# Designing a nanobody against an RloB domain-containing protein

The target is an RloB domain-containing protein from Hyphomicrobiales.

Target sequence: MRPPYPRVLIVCEGAKTEVSYFEEIRQKSRIPSVNVRVIHSPLGQEPKQIIEGAEQEFGKTKAFEKVYAVFDRDAHLTYANAIVMAEARDNRFKNDEKRLVGFKAIVSVPSFEFWLLLHFADIKAALHRNAALQELKKYLPEYRKGMKGIFQCTEANLEIAIERAKALKATSFRLPGNDAYTDVHELVISLRNLKK

Starting nanobody, numbered sequentially like the target: QVQLQESGGGLVQAGGSLRLSCAASGSTSSIDAMGWYRQAPGKEREFVAAITTDGTTDYADSVKGRFTISRDNAKNTVYLQMNSLKPEDTAVYYCAVKTRTDPDKRYWGQGTQVTVSS

Predicted complex (target, then binder):
Amino acid sequence: MRPPYPRVLIVCEGAKTEVSYFEEIRQKSRIPSVNVRVIHSPLGQEPKQIIEGAEQEFGKTKAFEKVYAVFDRDAHLTYANAIVMAEARDNRFKNDEKRLVGFKAIVSVPSFEFWLLLHFADIKAALHRNAALQELKKYLPEYRKGMKGIFQCTEANLEIAIERAKALKATSFRLPGNDAYTDVHELVISLRNLKK
Amino acid sequence: QVQLQESGGGLVQAGGSLRLSCAASGSTSSIDAMGWYRQAPGKEREFVAAITTDGTTDYADSVKGRFTISRDNAKNTVYLQMNSLKPEDTAVYYCAVKTRTDPDKRYWGQGTQVTVSS
Repeated sequence: MRPPYPRVLIVCEGAKTEVSYFEEIRQKSRIPSVNVRVIHSPLGQEPKQIIEGAEQEFGKTKAFEKVYAVFDRDAHLTYANAIVMAEARDNRFKNDEKRLVGFKAIVSVPSFEFWLLLHFADIKAALHRNAALQELKKYLPEYRKGMKGIFQCTEANLEIAIERAKALKATSFRLPGNDAYTDVHELVISLRNLKK
Repeated sequence: QVQLQESGGGLVQAGGSLRLSCAASGSTSSIDAMGWYRQAPGKEREFVAAITTDGTTDYADSVKGRFTISRDNAKNTVYLQMNSLKPEDTAVYYCAVKTRTDPDKRYWGQGTQVTVSS
């Protein structure tokens, strides 16, 4: 018997921080592990490889209805190509139930730590990767990559982080040269809505 | 490769209303936000309003409460409802689009003239 909820595949660039974060959300939301599978990229950490790895992992069972590729922006050309590759795959595959499969790139600029930082501060300006980490540590001094309990540490501010991420996409329109943003709020909302 | 087509500009008396439209075509799947700038003669182009694909809006202080931005995602079209128009709103209004793939760039329309007479 198939699970009562859509099956979701999440493929992360980072092996520790992002995987641990989304797995913690799954566990806290009491979503069965059969419904949400979180892995690090099987084919490599370049954005293009994360897209290709996500497609390969989908192909093993064809059970998933939603596929998310999660990565940080690099200075590499493959960042933009990976976004185009995900868009080309979105609603192009059918799963084993003959449903169209959503295929999305979830990008953070400069990095996943920027998403975490939005829980504590309303940052509207572009930040370098190191600056985002340094600012985050002002609020989470014990923070390190792969730290467990990151969702628990940030959950009280989840709603404001979502609002800040949405607002940033609107305000970044008016600020030439500001490229800071994150899509992680979209994935968190998707997971939160999975049982609804 | 996004193309933008504006419409709805014109001449209106102070206190009046106009509705601008901007339809996007071409490679629209990576569009992340759409909005409006304006430029009066001899002045710098200035931000007016923006809306994201999820409906989040942002407005310049000078137009808050008078202008409303909205969008039809199915048509990739953005609208600017301009109420209580003032002579100071006289400008060429430019539609603009931001994409996920090139966040430092804006794709621009050719502009539509709005003239508010006393």

Every structure and binding effect described here is inferred by computation, and none has been measured.

## A96V and R106V

We begin with a pair of replacements in the nanobody's CDR3. A96 and R106 both lie against the target's F173, and R106 also hydrogen-bonds to the backbone of S172 and F173.

This candidate ranks worse than the starting sequence. V96 still meets F173, but V106 only grazes the target's P176. The lost hydrogen bonds are a plausible cause, although we cannot separate the two replacements.

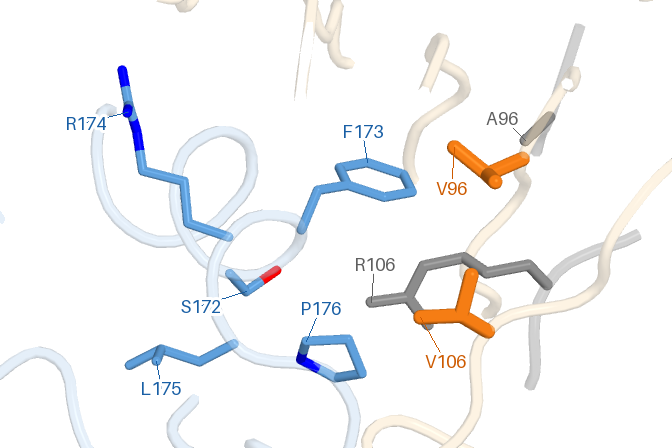
R106V and A96V near target residues S172 to P176, with old side chains in gray, new ones in orange and the target's residues in blue. Throughout, dashed lines are the polar contacts of just the one model drawn; only those that persist from model to model count as bonds in the text.

## G35E

Now take the nanobody's G35, in CDR1, which just brushes the target's F173.

Glutamate here is predicted to be strongly deleterious, and the model finds no reliable way to dock the candidate. We can only infer that a charged side chain fits badly so close to an aromatic ring.

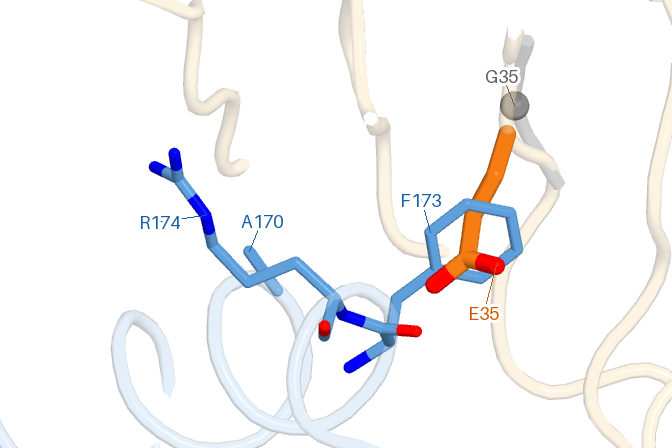
G35E, overlaid on the parent's pose, with target residues A170, F173 and R174.

## T56G

In CDR2, the nanobody's T56 rests against the target's K166. Glycine removes that side chain altogether.

The candidate ranks worse. G56 hardly reaches K166 or A170, while the nanobody's D54 gains a hydrogen bond to the target's H185 but approaches the like-charged E186. Lost packing, repulsion or a floppier loop could each contribute.

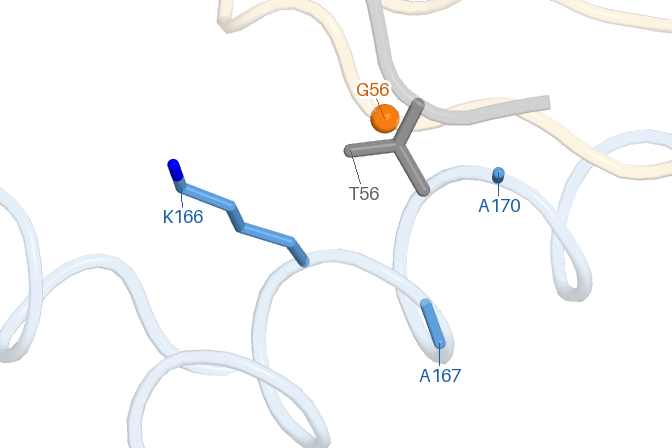
T56G with target residues K166, A167 and A170.

## G35D

Back at the nanobody's G35, on the fringe of the target's F173, we try the shorter acid, aspartate.

It ranks far worse, again without a dependable binding pose. Both acids may crowd the space beside F173 or bury an unpaired charge, and these candidates cannot tell us which.

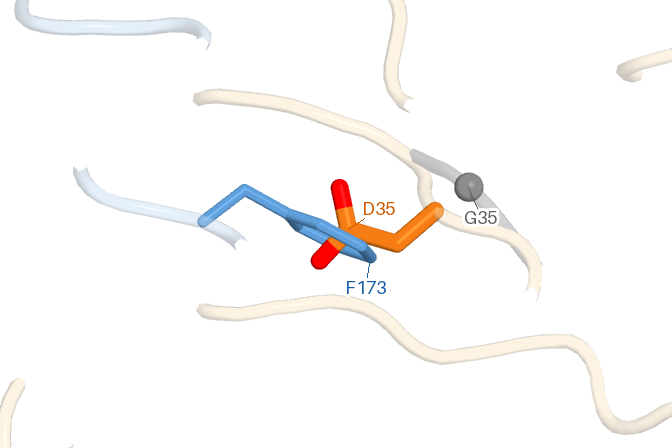
G35D, overlaid on the parent's pose, beside the target's F173.

## V97A

V97, in the nanobody's CDR3, has only glancing contact with the target's F173.

Trimming it to alanine is predicted to be neutral. The contact stays marginal, suggesting that this side chain contributes little to the interface. The starting design remains the parent sequence.

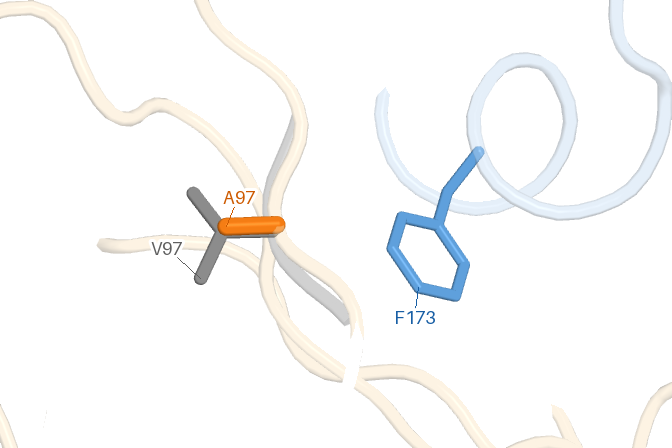
V97A beside the target's F173.

## R106I

Here the nanobody's R106 changes on its own. Recall that it leans on the target's F173 and donates hydrogen bonds to the backbone there and at S172.

Isoleucine is predicted to be deleterious. It settles against the target's P176, but its hydrocarbon side chain cannot bond to backbone carbonyls. Arginine's reach and polar tip therefore seem to matter.

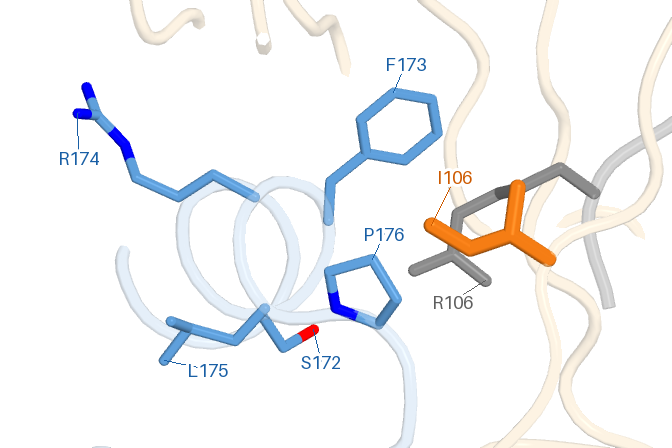
R106I with target residues S172 to P176.

## P103Q

Also in CDR3, the nanobody's P103 sits against the target's D179.

Glutamine ranks better, and this candidate becomes the parent sequence. Q103 keeps the contact with D179, extends to the target's Y181 and hydrogen-bonds to Y79. A longer side chain ending in an amide probably suits this polar, tyrosine-lined patch better than proline's compact ring.

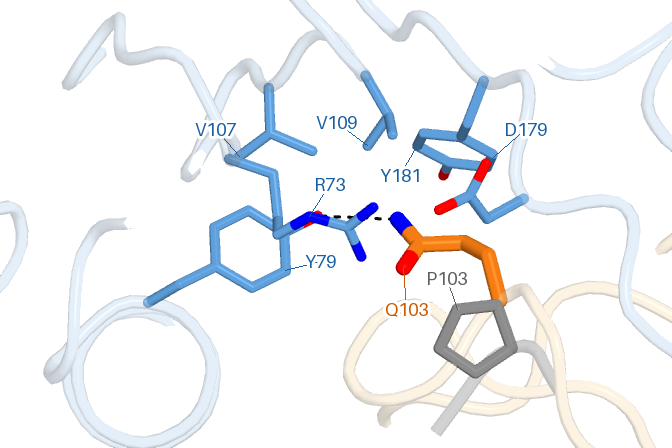
P103Q among target residues including Y79, D179 and Y181.

## D54N and D58N

Next we neutralize two acids in the nanobody's CDR2. D54 skims the target's K166, whereas D58 contacts A170 and T171 and forms a salt bridge with R174.

The pair is predicted to be strongly deleterious. The nanobody adopts a different pose, with N58 hydrogen-bonded to the backbone of the target's P176 and N54 lacking a steady partner. The salt bridge may have anchored the earlier orientation, though neither replacement is tested alone.

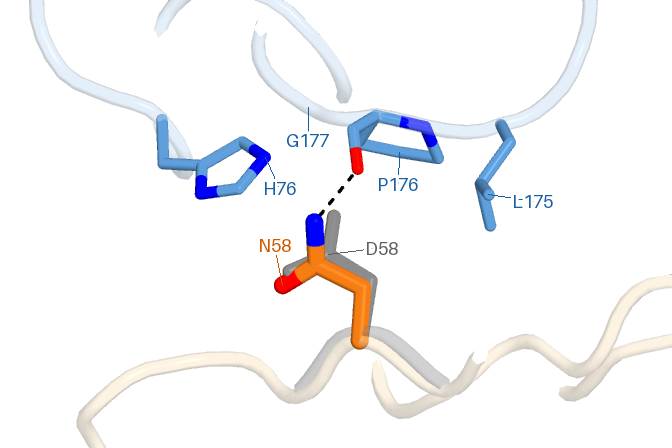
D58N, with the parent overlaid on the candidate's pose, near target residues H76, L175, P176 and G177.

## S29T and R100M

The nanobody's S29, in CDR1, hydrogen-bonds to the target's E87. R100, in CDR3, forms salt bridges with E87 and D183, lies along I83, and hydrogen-bonds to Y79, Y181 and the A105 backbone.

Against the parent sequence, this candidate ranks far worse. T29 touches E87 without a hydrogen bond, and M100 offers only nonpolar contact with the target's I83 and V107. Dismantling arginine's polar network is the likelier explanation, but S29T may share the responsibility.

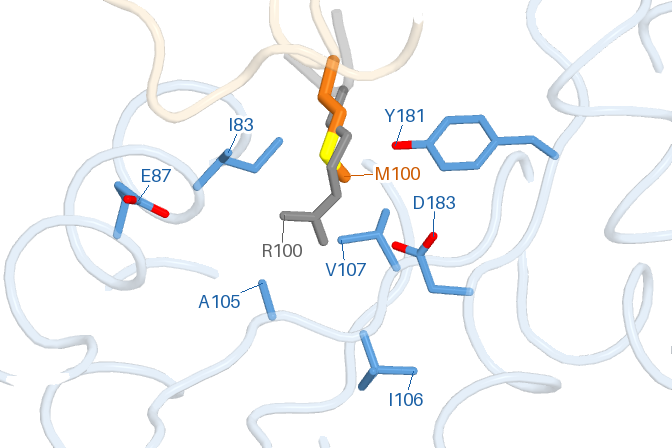
R100M among target residues including I83, E87, Y181 and D183.

## K98R

In the nanobody's CDR3, K98 hydrogen-bonds to the target's S172 and lies against F173. Arginine preserves its positive charge.

The replacement is predicted to be beneficial and joins P103Q in the parent sequence. R98 retains both interactions and adds a hydrogen bond to the backbone of the target's K169. Its broader guanidinium group can bridge neighboring acceptors, which apparently outweighs the nanobody's D32 losing its bonds to K169 and Y181.

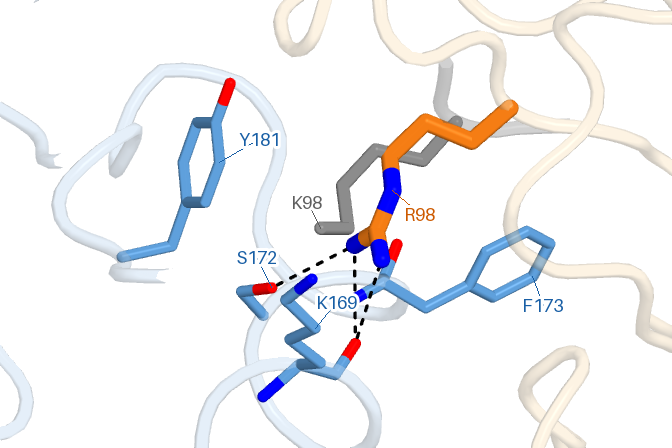
K98R with target residues K169, S172, F173 and Y181.

## T101L and D104G

Staying in CDR3, the nanobody's T101 touches the target's helical A80 and I83, while D104 rests on G177, in a loop.

Together, these replacements rank better, and we carry both forward. L101 covers the same nonpolar residues, and G104 makes a backbone-to-backbone hydrogen bond with G177. Leucine may fit the helix more snugly, while glycine adds flexibility and removes an acid near the target's D179. We cannot divide the credit between them.

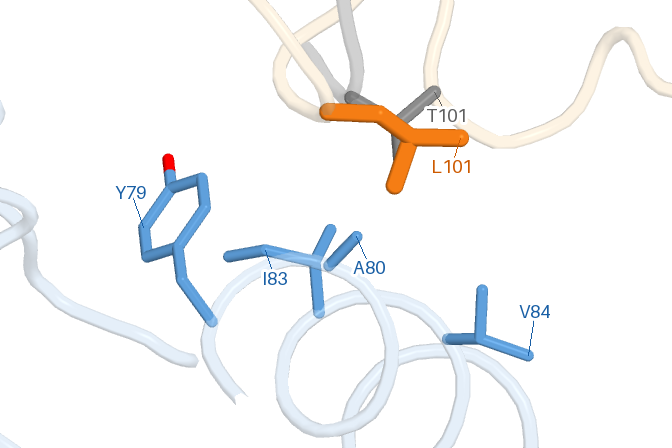
T101L with target residues Y79, A80, I83 and V84.

## A33Y

The nanobody's A33, in CDR1, sits directly against the target's F173. Tyrosine introduces a second aromatic ring there.

The prediction is strongly deleterious, and no trustworthy pose emerges. With no contacts to inspect, our best guess is that tyrosine fills space that F173 needs.

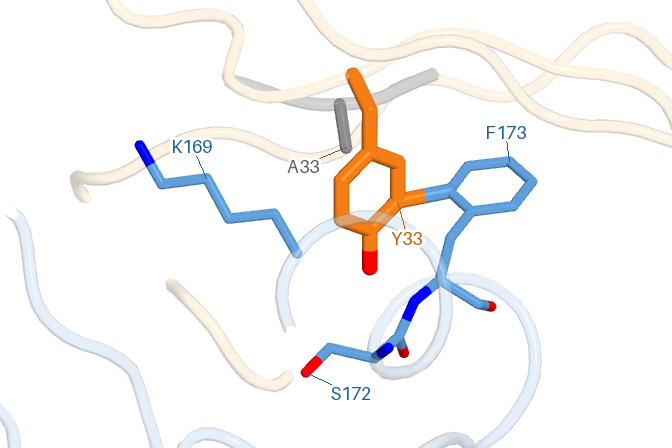
A33Y with target residues K169, S172 and F173.

## S30R and R106V

In CDR1, the nanobody's S30 lightly touches the target's I83 and E87. R106 now hydrogen-bonds to the target backbone at S172, F173 and L175, and contacts F173 and P176.

This combination ranks far worse. R30 gains a salt bridge with E87, but V106 is left almost out of contact. Every candidate lacking R106 has fallen behind, so its loss probably matters here too. What S30R would do alone remains unknown.

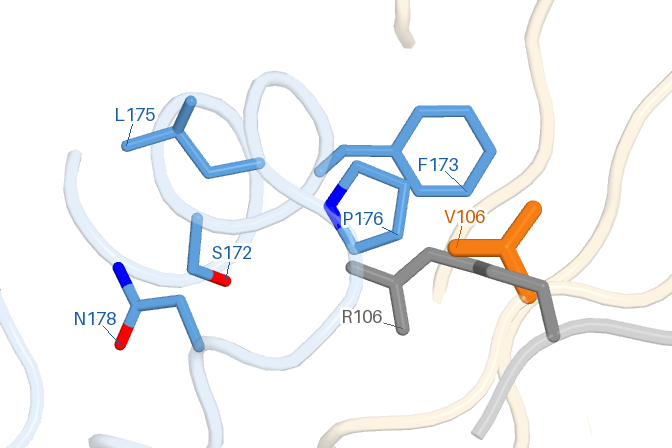
R106V with target residues S172, F173, L175, P176 and N178.

## Y59F

The nanobody's Y59, in CDR2, uses its backbone to hydrogen-bond to the target's R174. Phenylalanine removes the side chain's hydroxyl.

The ranking is essentially unchanged, so we keep tyrosine. F59 makes the same bond, as we would expect when an interaction runs through the main chain.

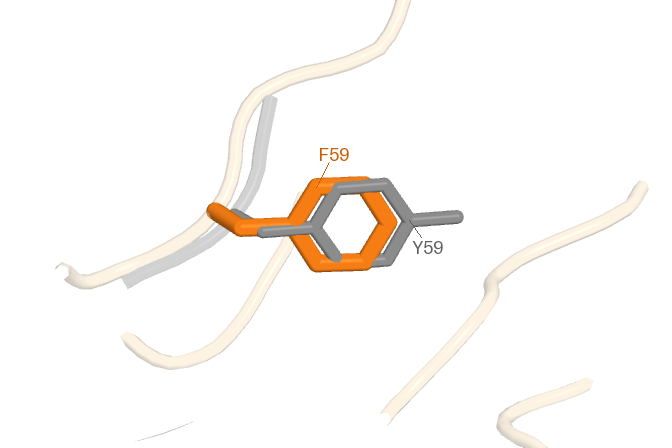
Y59F, with no target residue close enough to be drawn.

## A96Y and G104S

In CDR3, the nanobody's A96 contacts the target's F173, and G104 pairs with the backbone of G177.

Enlarging both is predicted to be neutral, and the parent sequence stands. Y96 hydrogen-bonds to the target backbone at F173 and R174, while S104 keeps the G177 bond and touches D179. However, the nanobody's framework residue Y37 loses its bond to F173 and its packing on F173 and R174. Gains and losses may simply cancel.

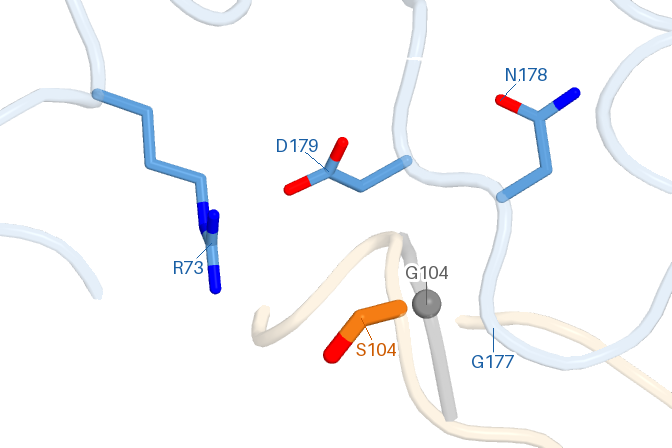
G104S with target residues R73, G177, N178 and D179.

## T56H and R98I

The nanobody's T56 now only skirts the target's K166, A167 and A170. R98 lies against F173 and hydrogen-bonds to S172 and the K169 backbone.

These replacements rank far worse than the parent sequence. The pose shifts, putting H56 against the target's N81, V84 and M85, and I98 against E87. Isoleucine cannot reproduce arginine's hydrogen bonds, which may unseat the nanobody, although the bulkier histidine could also contribute.

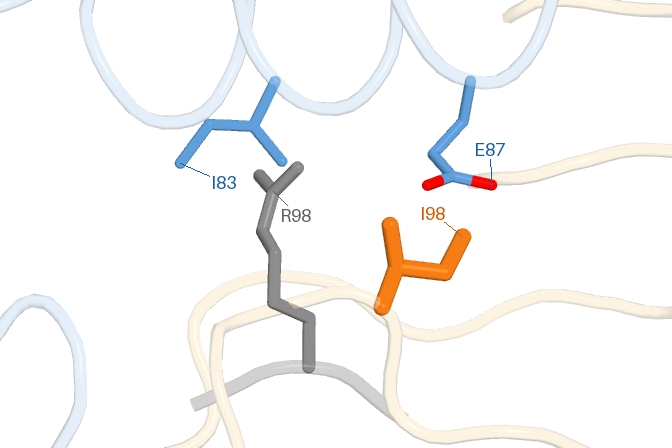
R98I, with the parent overlaid on the candidate's pose, near target residues I83 and E87.

## D32Y and Q103F

The nanobody's D32, in CDR1, makes faint contact with the target's Y181. Q103 hydrogen-bonds to R73 and Y79 while resting against D179 and Y181.

The aromatic pair is predicted to be deleterious. Y32 meets the target's K169 and Y181 and hydrogen-bonds to D179, while F103 nestles among R73, Y79, V109 and Y181. Yet glutamine's hydrogen bonds disappear, and the nanobody's R98 trades its earlier bonds for one to the S172 backbone. The extra packing seems not to repay those losses, and either replacement could be responsible.

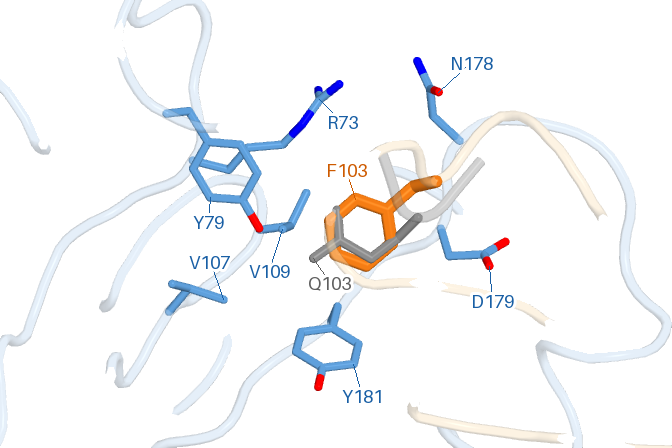
Q103F among target residues including R73, Y79, V109 and Y181.

## What the target asks of a binder

The best design carries K98R, T101L, P103Q and D104G, all in CDR3. It ranks far better than the start, and its interface is predicted with confidence.

Its sequence: QVQLQESGGGLVQAGGSLRLSCAASGSTSSIDAMGWYRQAPGKEREFVAAITTDGTTDYADSVKGRFTISRDNAKNTVYLQMNSLKPEDTAVYYCAVRTRLDQGKRYWGQGTQVTVSS

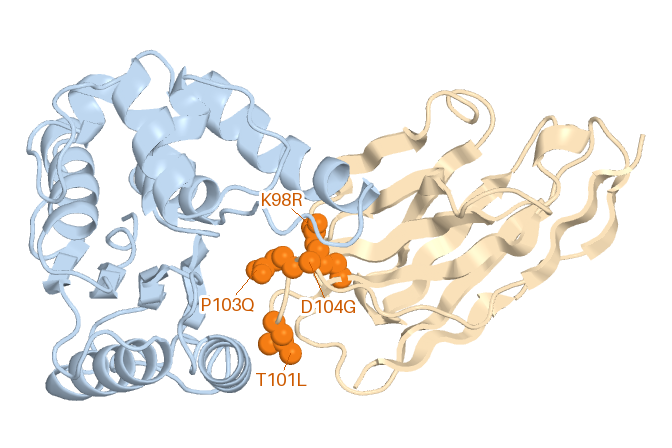
The whole complex, with the target in pale blue, the nanobody in pale orange and side chains that differ from the start as orange spheres.

The predictions favor a binder that cradles the target's F173. The nanobody's A33, Y37, F47, A50 and A96 surround that ring, and small residues are preferred at 33 and 35. Position 96 appears more forgiving, at least alongside G104S.

Around this core, the models favor polar side chains with reach. Arginines at nanobody positions 98 and 106 engage the target's backbone near F173, R100 pairs with the target's D183, and Q103 bonds to R73 and Y79. D58 complements the target's R174, though the evidence for D58 and R100 comes from paired replacements. Leucine at 101, against the target's A80 and I83, is favored together with glycine at 104, beside G177.

The predictions argue against acids at nanobody position 35, tyrosine at 33 and glycine at 56. Above all, they discourage trading the interface's hydrogen-bonding arginines for hydrophobic side chains.